The surface covered by the binder was a helical, strongly basic face of the small ribosomal subunit protein bS20, from an unclassified member of the Verrucomicrobiota. Lysines and arginines there surrounded a strip of valines and alanines.

Target sequence: MANTRSAEKQARGAVRRRAVNTVVKKAVKTSEKTIRTLVKAGKKDEAAKLLSKFQSDIDRAAKKGVVHKNKASRQKARVAALLKTTK

Starting binder: SDEEMRELVERIVEILRKNSSEEVRERVLSLVARIAGLSEKKRRFLRRAFRLLAEAIEDGDERDVSEVAFAIEIPLSGPLSDEEIEEMIEALSQ

Modelled complex:
């Protein structure tokens, strides 16, 4: 009885953090997909603007533990390489 | 609805006045100011996210307040499809 409120608070926090992680992961994935589309359309200036935001967002996600640092580094490198393609 | 969103916003502003850092308050108020320019789907997303934000503030979890605010900012500035927004809304409903 004395721990019921604390247990409920912990459970709410766990659900909240899982939901936040899911949203952040999806948003980062969408940002990468959009950059790929813009590069293929030849809109490198627009892609470059999104690249800066993408790098900031994924770095913040890694700092908060939502995405592993090694995964974040690989994703940043992969996306940055898209803007070096001249085709 | 717009009325439900207004009531939630008022609740958040009241809680923020009492319980959060100036940085978090400024960030959340900036998001509130953008509501009128958002699509209906982004407003639904924001309503669900603001419920989690209010919950985090009431629980006194300063880290979660920052993390929810961050999760709100990312999708609002991106070109999200309706399907992607719906997936995010569902994730926030868990």
């Amino acid at each position: 009885m004395a721990n019921t409120r604390s247990a409920e608070k912990q459970a709410r926090g766990a659900v909240r953090r899982r939901a936040v992680n899911t949203v952040v992961k999806k948003a980062v994935k969408t940002s990468e997909k959009t950059i790929r589309t813009l590069v293929k359309a030849g809109k490198k200036d627009e892609a470059a603007k999104l690249l800066s935001k993408f790098q900031s967002d994924i770095d913040r996600a890694a700092k908060k533990g939502v995405v592993h640092k090694n995964k974040a580094s690989r994703q940043k490198a992969r996306v940055a390489a898209l803007l070096k393609t001249t085709k | 609805s717009d009325e439900e969103m207004r009531e939630l916003v008022e609740r958040i502003v009241e809680i923020l006045r009492k319980n959060s850092s100036e940085e978090v308050r400024e960030r959340v108020l900036s998001l509130v100011a953008r509501i009128a320019g958002l699509s209906e789907k982004k407003r639904r997303f924001l309503r669900r996210a603001f419920r989690l934000l209010a919950e985090a503030i009431e629980d006194g979890d300063e880290r979660d307040v920052s993390e929810v605010a961050f999760a709100i900012e990312i999708p609002l500035s991106g070109p999200l499809s309706d399907e992607e927004i719906e997936e995010m809304i569902e994730a926030l409903s868990q």

The starting minibinder laid mainly its third, fourth and fifth helices across this face, setting acidic side chains against target Arg12, Arg16 and Arg17, and nonpolar ones against target Val20, Val23, Val24 and Ala27. Each variant was made from the best design so far and compared with it. All structures and changes in binding were computational predictions, and none was checked by experiment.

The first variant was L52Y+E55R+A71Q+E84K. Binder Leu52 and Glu55 had contacted target Arg16, the latter through a salt bridge, while Ala71 lay against target Val20 and Glu84 hydrogen-bonded to target Thr30. It ranked far worse, and no reliable complex emerged. Turning two acids into bases probably suited this positive surface poorly, although the mutations were not separated.

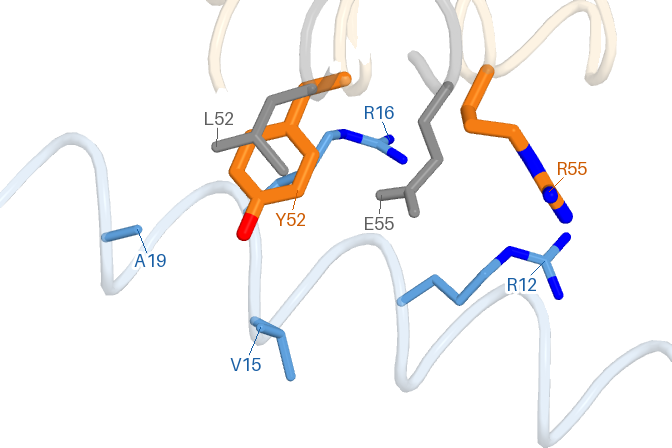
E55R and L52Y near target Arg12, Val15, Arg16 and Ala19, with old side chains gray, new ones orange and target residues blue. Dashes in these pictures mark polar contacts in a single prediction; some don't hold up in repeat predictions, and the text doesn't count them.

In E55Y+I74L+G78T+M88L, binder Glu55 had paired with target Arg16, Ile74 had touched target Val24, Ala27 and Asp57, and Met88 target Val23, Lys26 and Ala27; Gly78 had no consistent partner. The predicted effect was positive, and all four were carried forward. Leu74 kept the same neighbors, Leu88 retained target Val23 and Lys26, and Thr78 brushed the area around target Thr30. A better fit along the nonpolar strip may have outweighed the lost salt bridge.

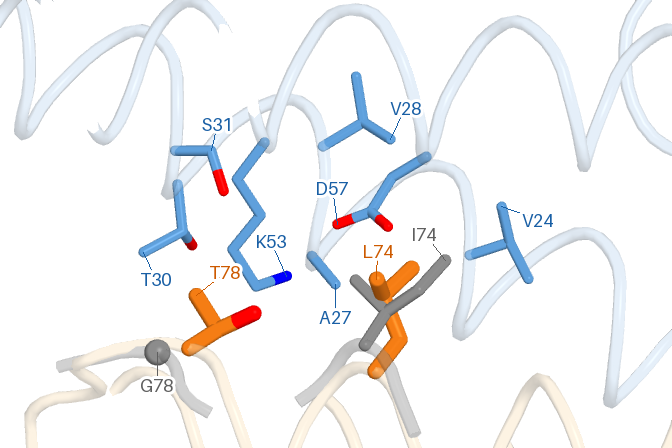
I74L and G78T beside target Val24, Ala27, Thr30, Lys53 and Asp57.

E67Q altered a helix 4 glutamate that only grazed target Arg17, Val20, Lys64 and Val66. It was predicted to boost binding and was adopted. The glutamine hydrogen-bonded to the backbone of target Lys64 and rested on target Val66. A neutral side chain was probably easier to bury at this partly nonpolar site.

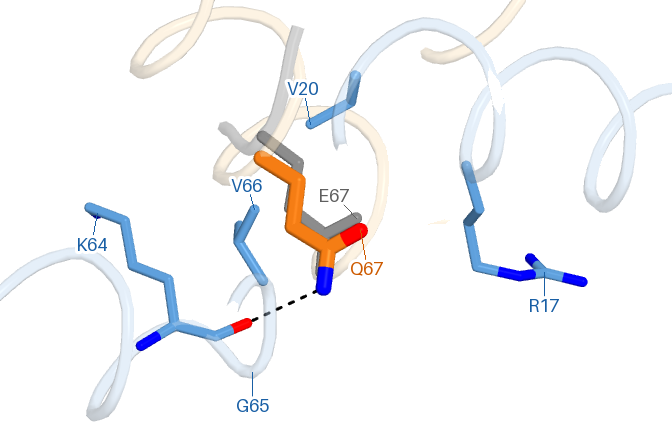
E67Q among target Arg17, Val20, Lys64 and Val66.

D2N+V68I+L80I+E84K changed Asp2, beside target Lys53 and Asp57; Val68, on target Val20; and Leu80 and Glu84, both on target Thr30. Glu84 also formed a salt bridge with target Lys33. This variant ranked worse. The first three positions kept their packing, but Lys84 lost the hydrogen bond to target Thr30 and faced the like charge of Lys33, a plausible cause.

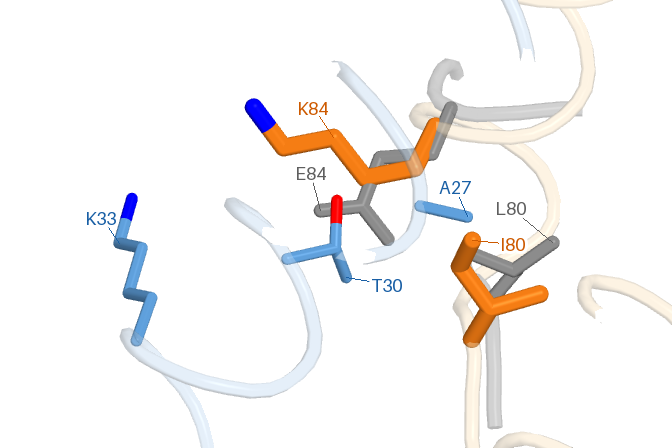
E84K and L80I near target Ala27, Thr30 and Lys33.

Before F70L+L74V+P79A+E87L, binder Phe70 had spanned target Val24, Arg60, Ala61 and Lys64, and Leu74 had reached target Val24, Ala27 and Asp57. Pro79 had skimmed target Thr30, and Glu87 had paired with target Lys26. The combination was predicted to be severely damaging. The binder shifted, Leu70 held only target Ala61, Val74 lost target Val24, and Ala79 and Leu87 made no lasting contact. Any of these losses could have contributed.

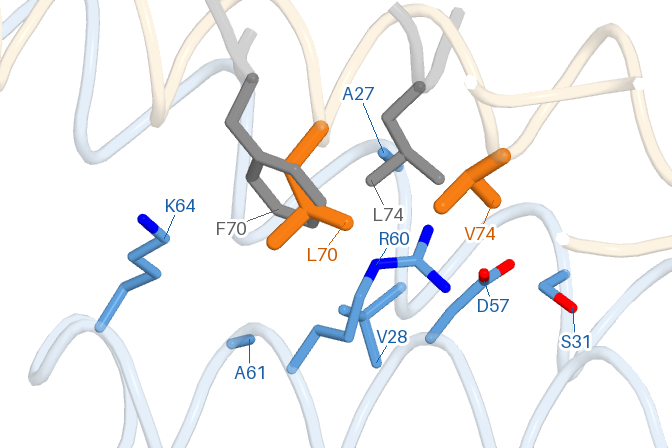
F70L and L74V facing target Ala27, Asp57, Arg60, Ala61 and Lys64.

Q67F replaced the glutamine that bonded to the target Lys64 backbone and touched target Val66. The predicted effect was negative. The ring contacted target Arg17, Val20, Asn21, Lys64 and Val66, but the hydrogen bond disappeared and binder Val68 lost target Val20. The ring may have been too bulky, so that wider contact came at the expense of fit.

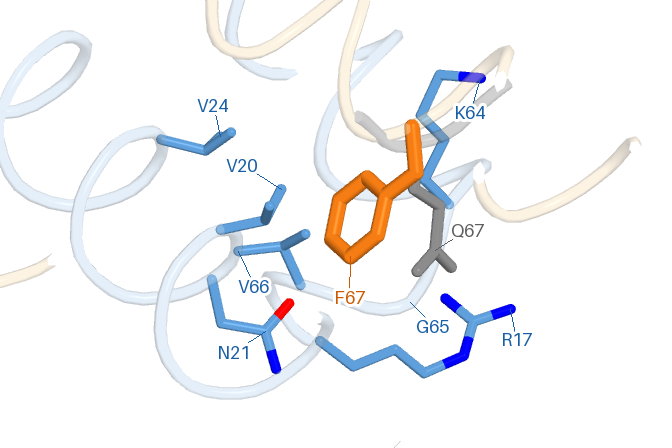
Q67F among target Arg17, Val20, Asn21, Lys64 and Val66.

Q67L exchanged the same hydrogen-bonding glutamine for leucine. It was predicted to be tolerated, with no clear gain, so Gln67 stayed. Leucine lay against target Arg17, Val20 and Lys64, whose hydrocarbon portions apparently made up for the missing bond. The hydrogen bond was therefore probably dispensable.

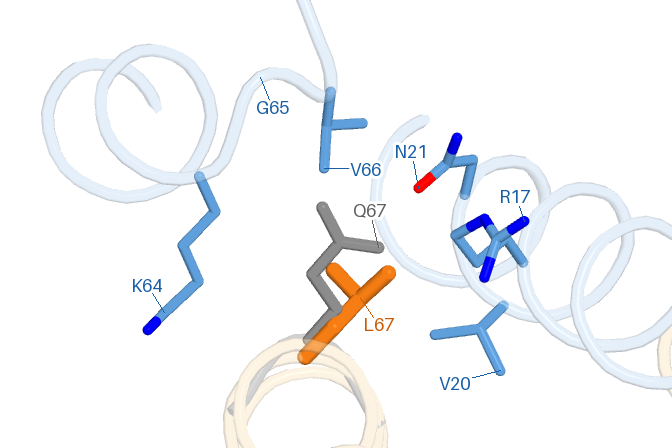
Q67L beside target Arg17, Val20 and Lys64.

L31I concerned a helix 2 leucine with no persistent target contact. The variant ranked worse. Isoleucine made no such contact either, although binder Asp2 lost target Lys53 and binder Arg27 approached target Arg60. The contacts offered no clear explanation; a beta-branched residue may have disturbed the binder's own packing.

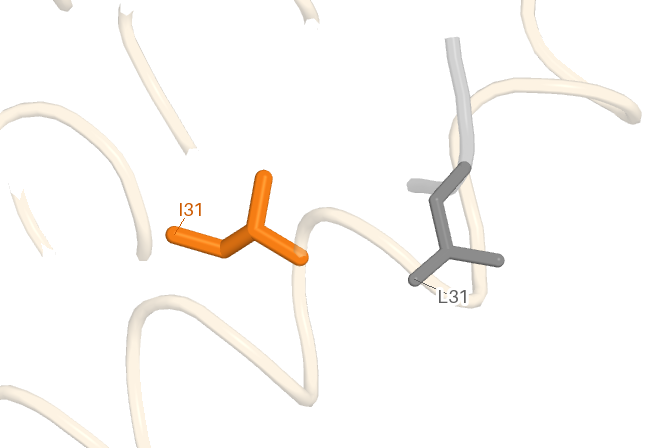
L31I, with the old binder superimposed on the new pose and no target residue near enough to draw.

F70A removed the ring lying across target Val24, Arg60, Ala61 and Lys64. It was predicted to diminish binding greatly. Alanine scarcely reached target Lys64 and lost the rest. Together with the reduced reach of leucine at this position, this suggested that a large side chain was needed to cover the patch.

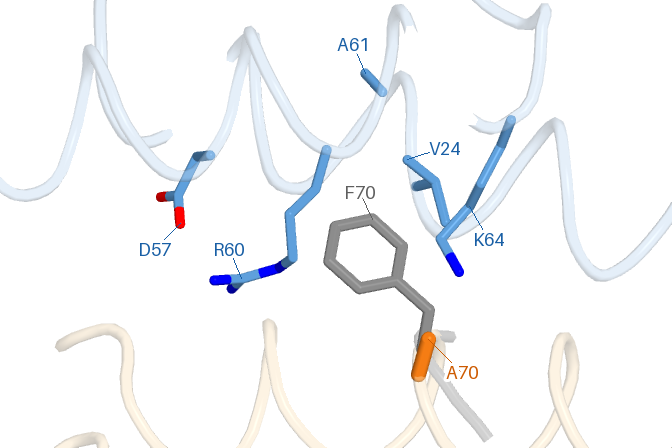
F70A opposite target Val24, Asp57, Arg60, Ala61 and Lys64.

P79A, tested alone, changed the loop proline that lightly touched target Thr30. The predicted effect was strongly negative. Alanine had no stable partner, and the whole binder moved, costing Asp59 its backbone hydrogen bond to target Lys9. Proline restricts the backbone, and probably held the loop in a shape that positioned the adjoining helices.

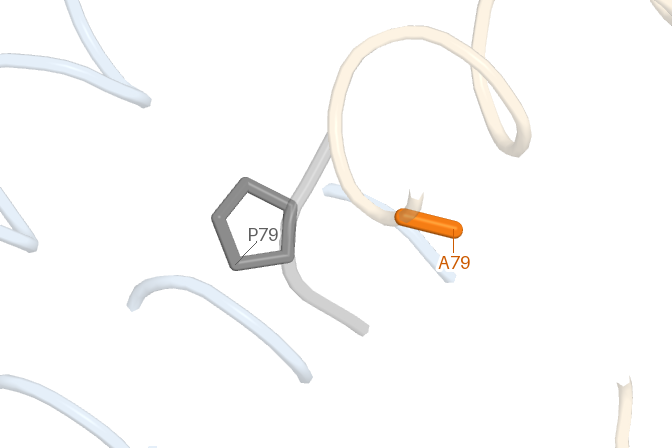
P79A, with the old binder overlaid on the new pose and no target residue close enough to show.

In D61Y+V68K+A71Y+E87W, binder Asp61 had lain at the fringe of target Arg16 and Arg17, Val68 and Ala71 had sat on target Val20, and Glu87 had paired with target Lys26. The variant ranked far worse and could not be placed with confidence. Crowding at the nonpolar strip and a more positive binder were both plausible causes.

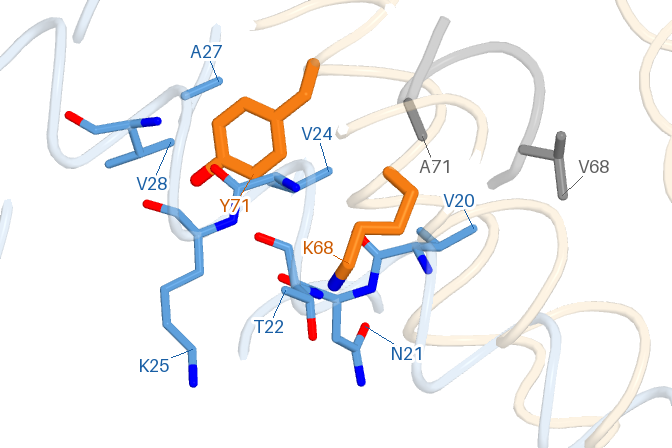
A71Y and V68K near target Val20, Asn21 and Val24, with the variant superimposed on the earlier design's pose.

Y55R+D64E+P75E+S77N replaced Tyr55, which grazed target Arg16; Asp64, salt-bridged to target Arg16 and Arg17; Pro75, on target Val23; and Ser77, hydrogen-bonded to target Lys53. These changes were predicted to be highly damaging. In a displaced pose, Glu64 bridged only to target Arg16, Asn77 lost the hydrogen bonding, and Glu75 left target Val23. Charge beside the nonpolar strip and another arginine near target Arg16 may both have hurt.

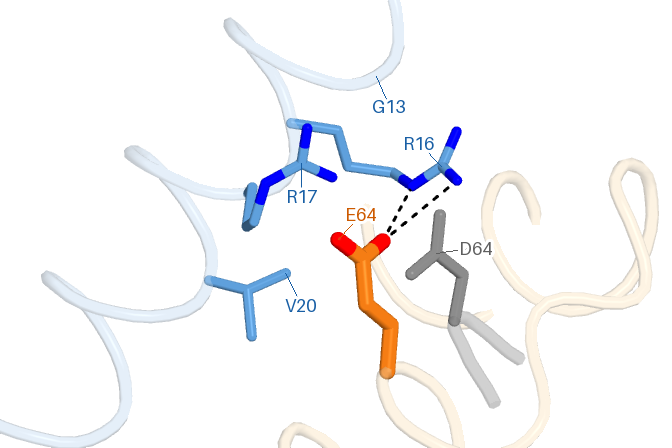
D64E beside target Gly13, Arg16, Arg17 and Val20.

R6E+Y55E+P75V+L88N involved Arg6, near the like-charged target Arg60, and Tyr55, at the edge of target Arg16. Pro75 and Leu88 both covered target Val23, with Leu88 also reaching target Lys26. The variant ranked worse. Glu55 regained its salt bridge and Glu6 had no regular partner, while Val75 hardly met target Val23 and Asn88 lost target Lys26. Poorer nonpolar coverage probably outweighed the more favorable charges.

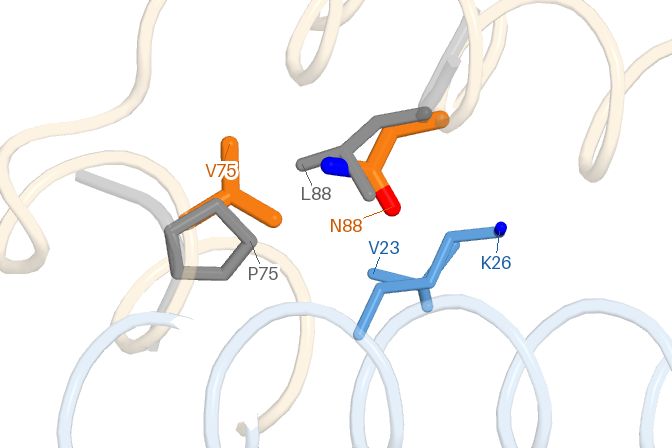
L88N and P75V near target Val23 and Lys26.

L88F enlarged the leucine resting on target Val23 and Lys26. The mutation was predicted to diminish binding. Phenylalanine additionally reached target Ala27, but binder Phe45 lost target Val23 and Glu84 lost its salt bridge to target Lys33. The rigid ring seemed to displace its neighbors.

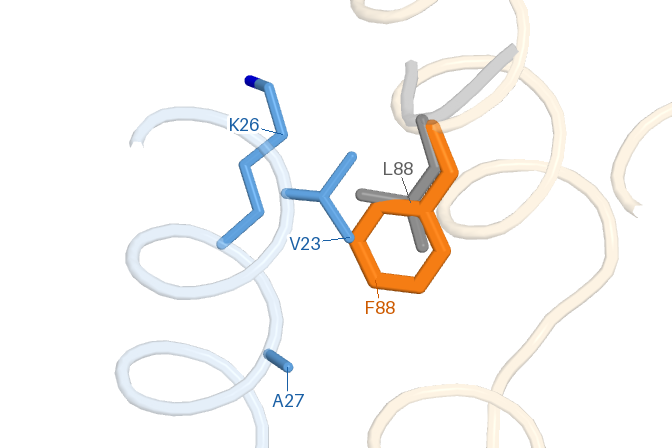
L88F against target Val23, Lys26 and Ala27.

In D2K+A56P+Q67T+L74I, binder Asp2 had touched target Lys53, Ala56 target Arg16, Gln67 target Lys64 and Val66, and Leu74 target Val24, Ala27 and Asp57. The predicted effect was large and negative. Lys2 lost contact, Thr67 met only target Val20, and Ile74 only target Ala27. Proline at position 56 may have distorted helix 3, since nearby binder Asp59 lost its hold on target Lys9 and Arg12.

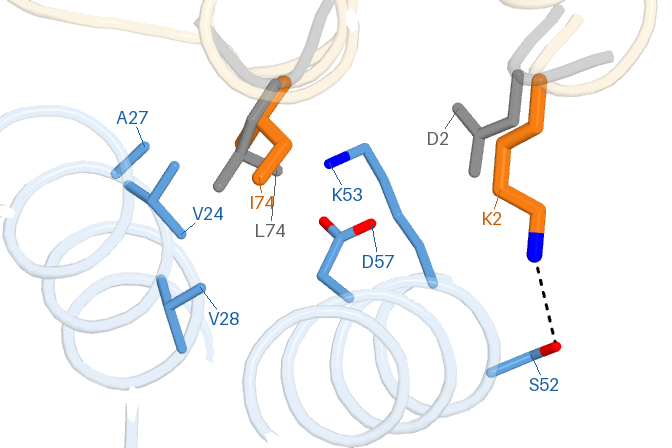
L74I and D2K near target Val24, Ala27, Lys53 and Asp57.

F50L+Y55E+Q67L+A91I changed Phe50, which had no steady target partner; Tyr55, just touching target Arg16; Gln67, bonded to the target Lys64 backbone; and Ala91, on target Thr22. The set was predicted to be advantageous and became the best design so far. Ile91 spread across target Ala19, Thr22, Val23 and Lys26, Glu55 again paired with target Arg16, and Leu67 packed as it had alone. Leu50 remained out of contact. Because Q67L alone had been neutral, the added packing and restored salt bridge were likelier contributors, although neither was isolated.

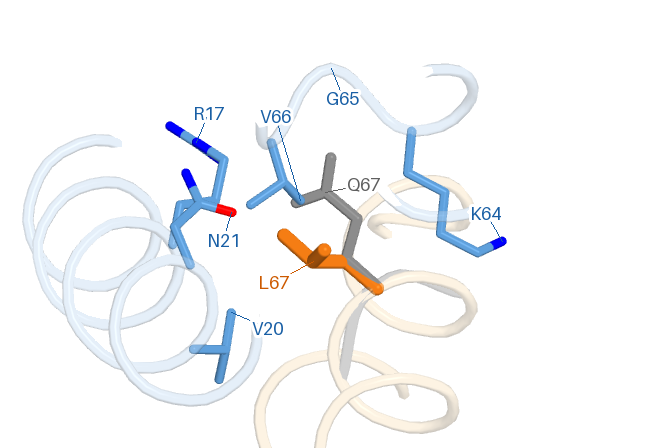
Q67L with target Arg17, Val20, Asn21 and Lys64.

D2N neutralized an aspartate that now formed a salt bridge with target Lys53. The variant ranked about the same and was not retained. Asparagine still lay against that lysine, suggesting that the ion pair added little.

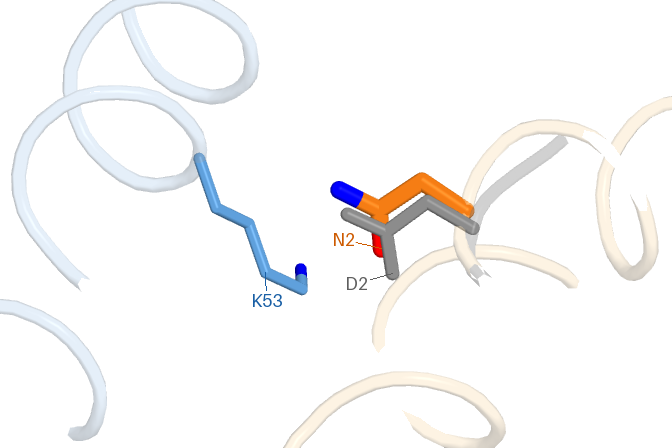
D2N beside target Lys53.

The best design overall carried F50L+E67L+I74L+G78T+M88L+A91I. It ranked far better than the starting binder, and its interface was predicted with confidence.

Final binder: SDEEMRELVERIVEILRKNSSEEVRERVLSLVARIAGLSEKKRRFLRRALRLLAEAIEDGDERDVSLVAFAIELPLSTPLSDEEIEELIEILSQ

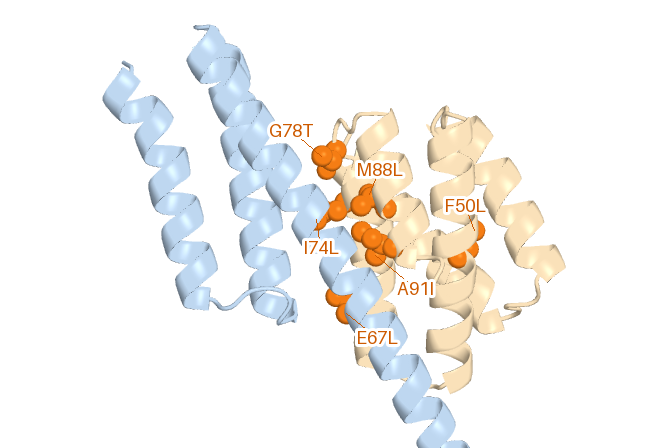
The final complex, with the target pale blue, the binder pale orange and side chains that differ from the start shown as orange spheres.

Taken together, the predictions favored a closely fitted nonpolar center with an acidic border. The clearest preferences were for a large ring at binder position 70, covering target Val24, Arg60, Ala61 and Lys64, and for proline at loop position 79. Position 67 suited a neutral, medium-sized residue, either glutamine or leucine. The best-ranked design covered the strip from target Ala19 to Ala27 with Leu74, Leu88, Ile91 and a small Ala71, although support for these came mostly from combined mutations. Around them, binder Glu55, Asp59 and Asp64 met the target's arginine cluster, and Glu84 and Glu87 met target Thr30 and Lys26; not every salt bridge appeared essential. The predictions disfavored phenylalanine at 67 or 88 and isoleucine at 31. Less certainly, they argued against new positive charges facing this basic surface, bulky or polar residues on the nonpolar strip, and proline within helix 3.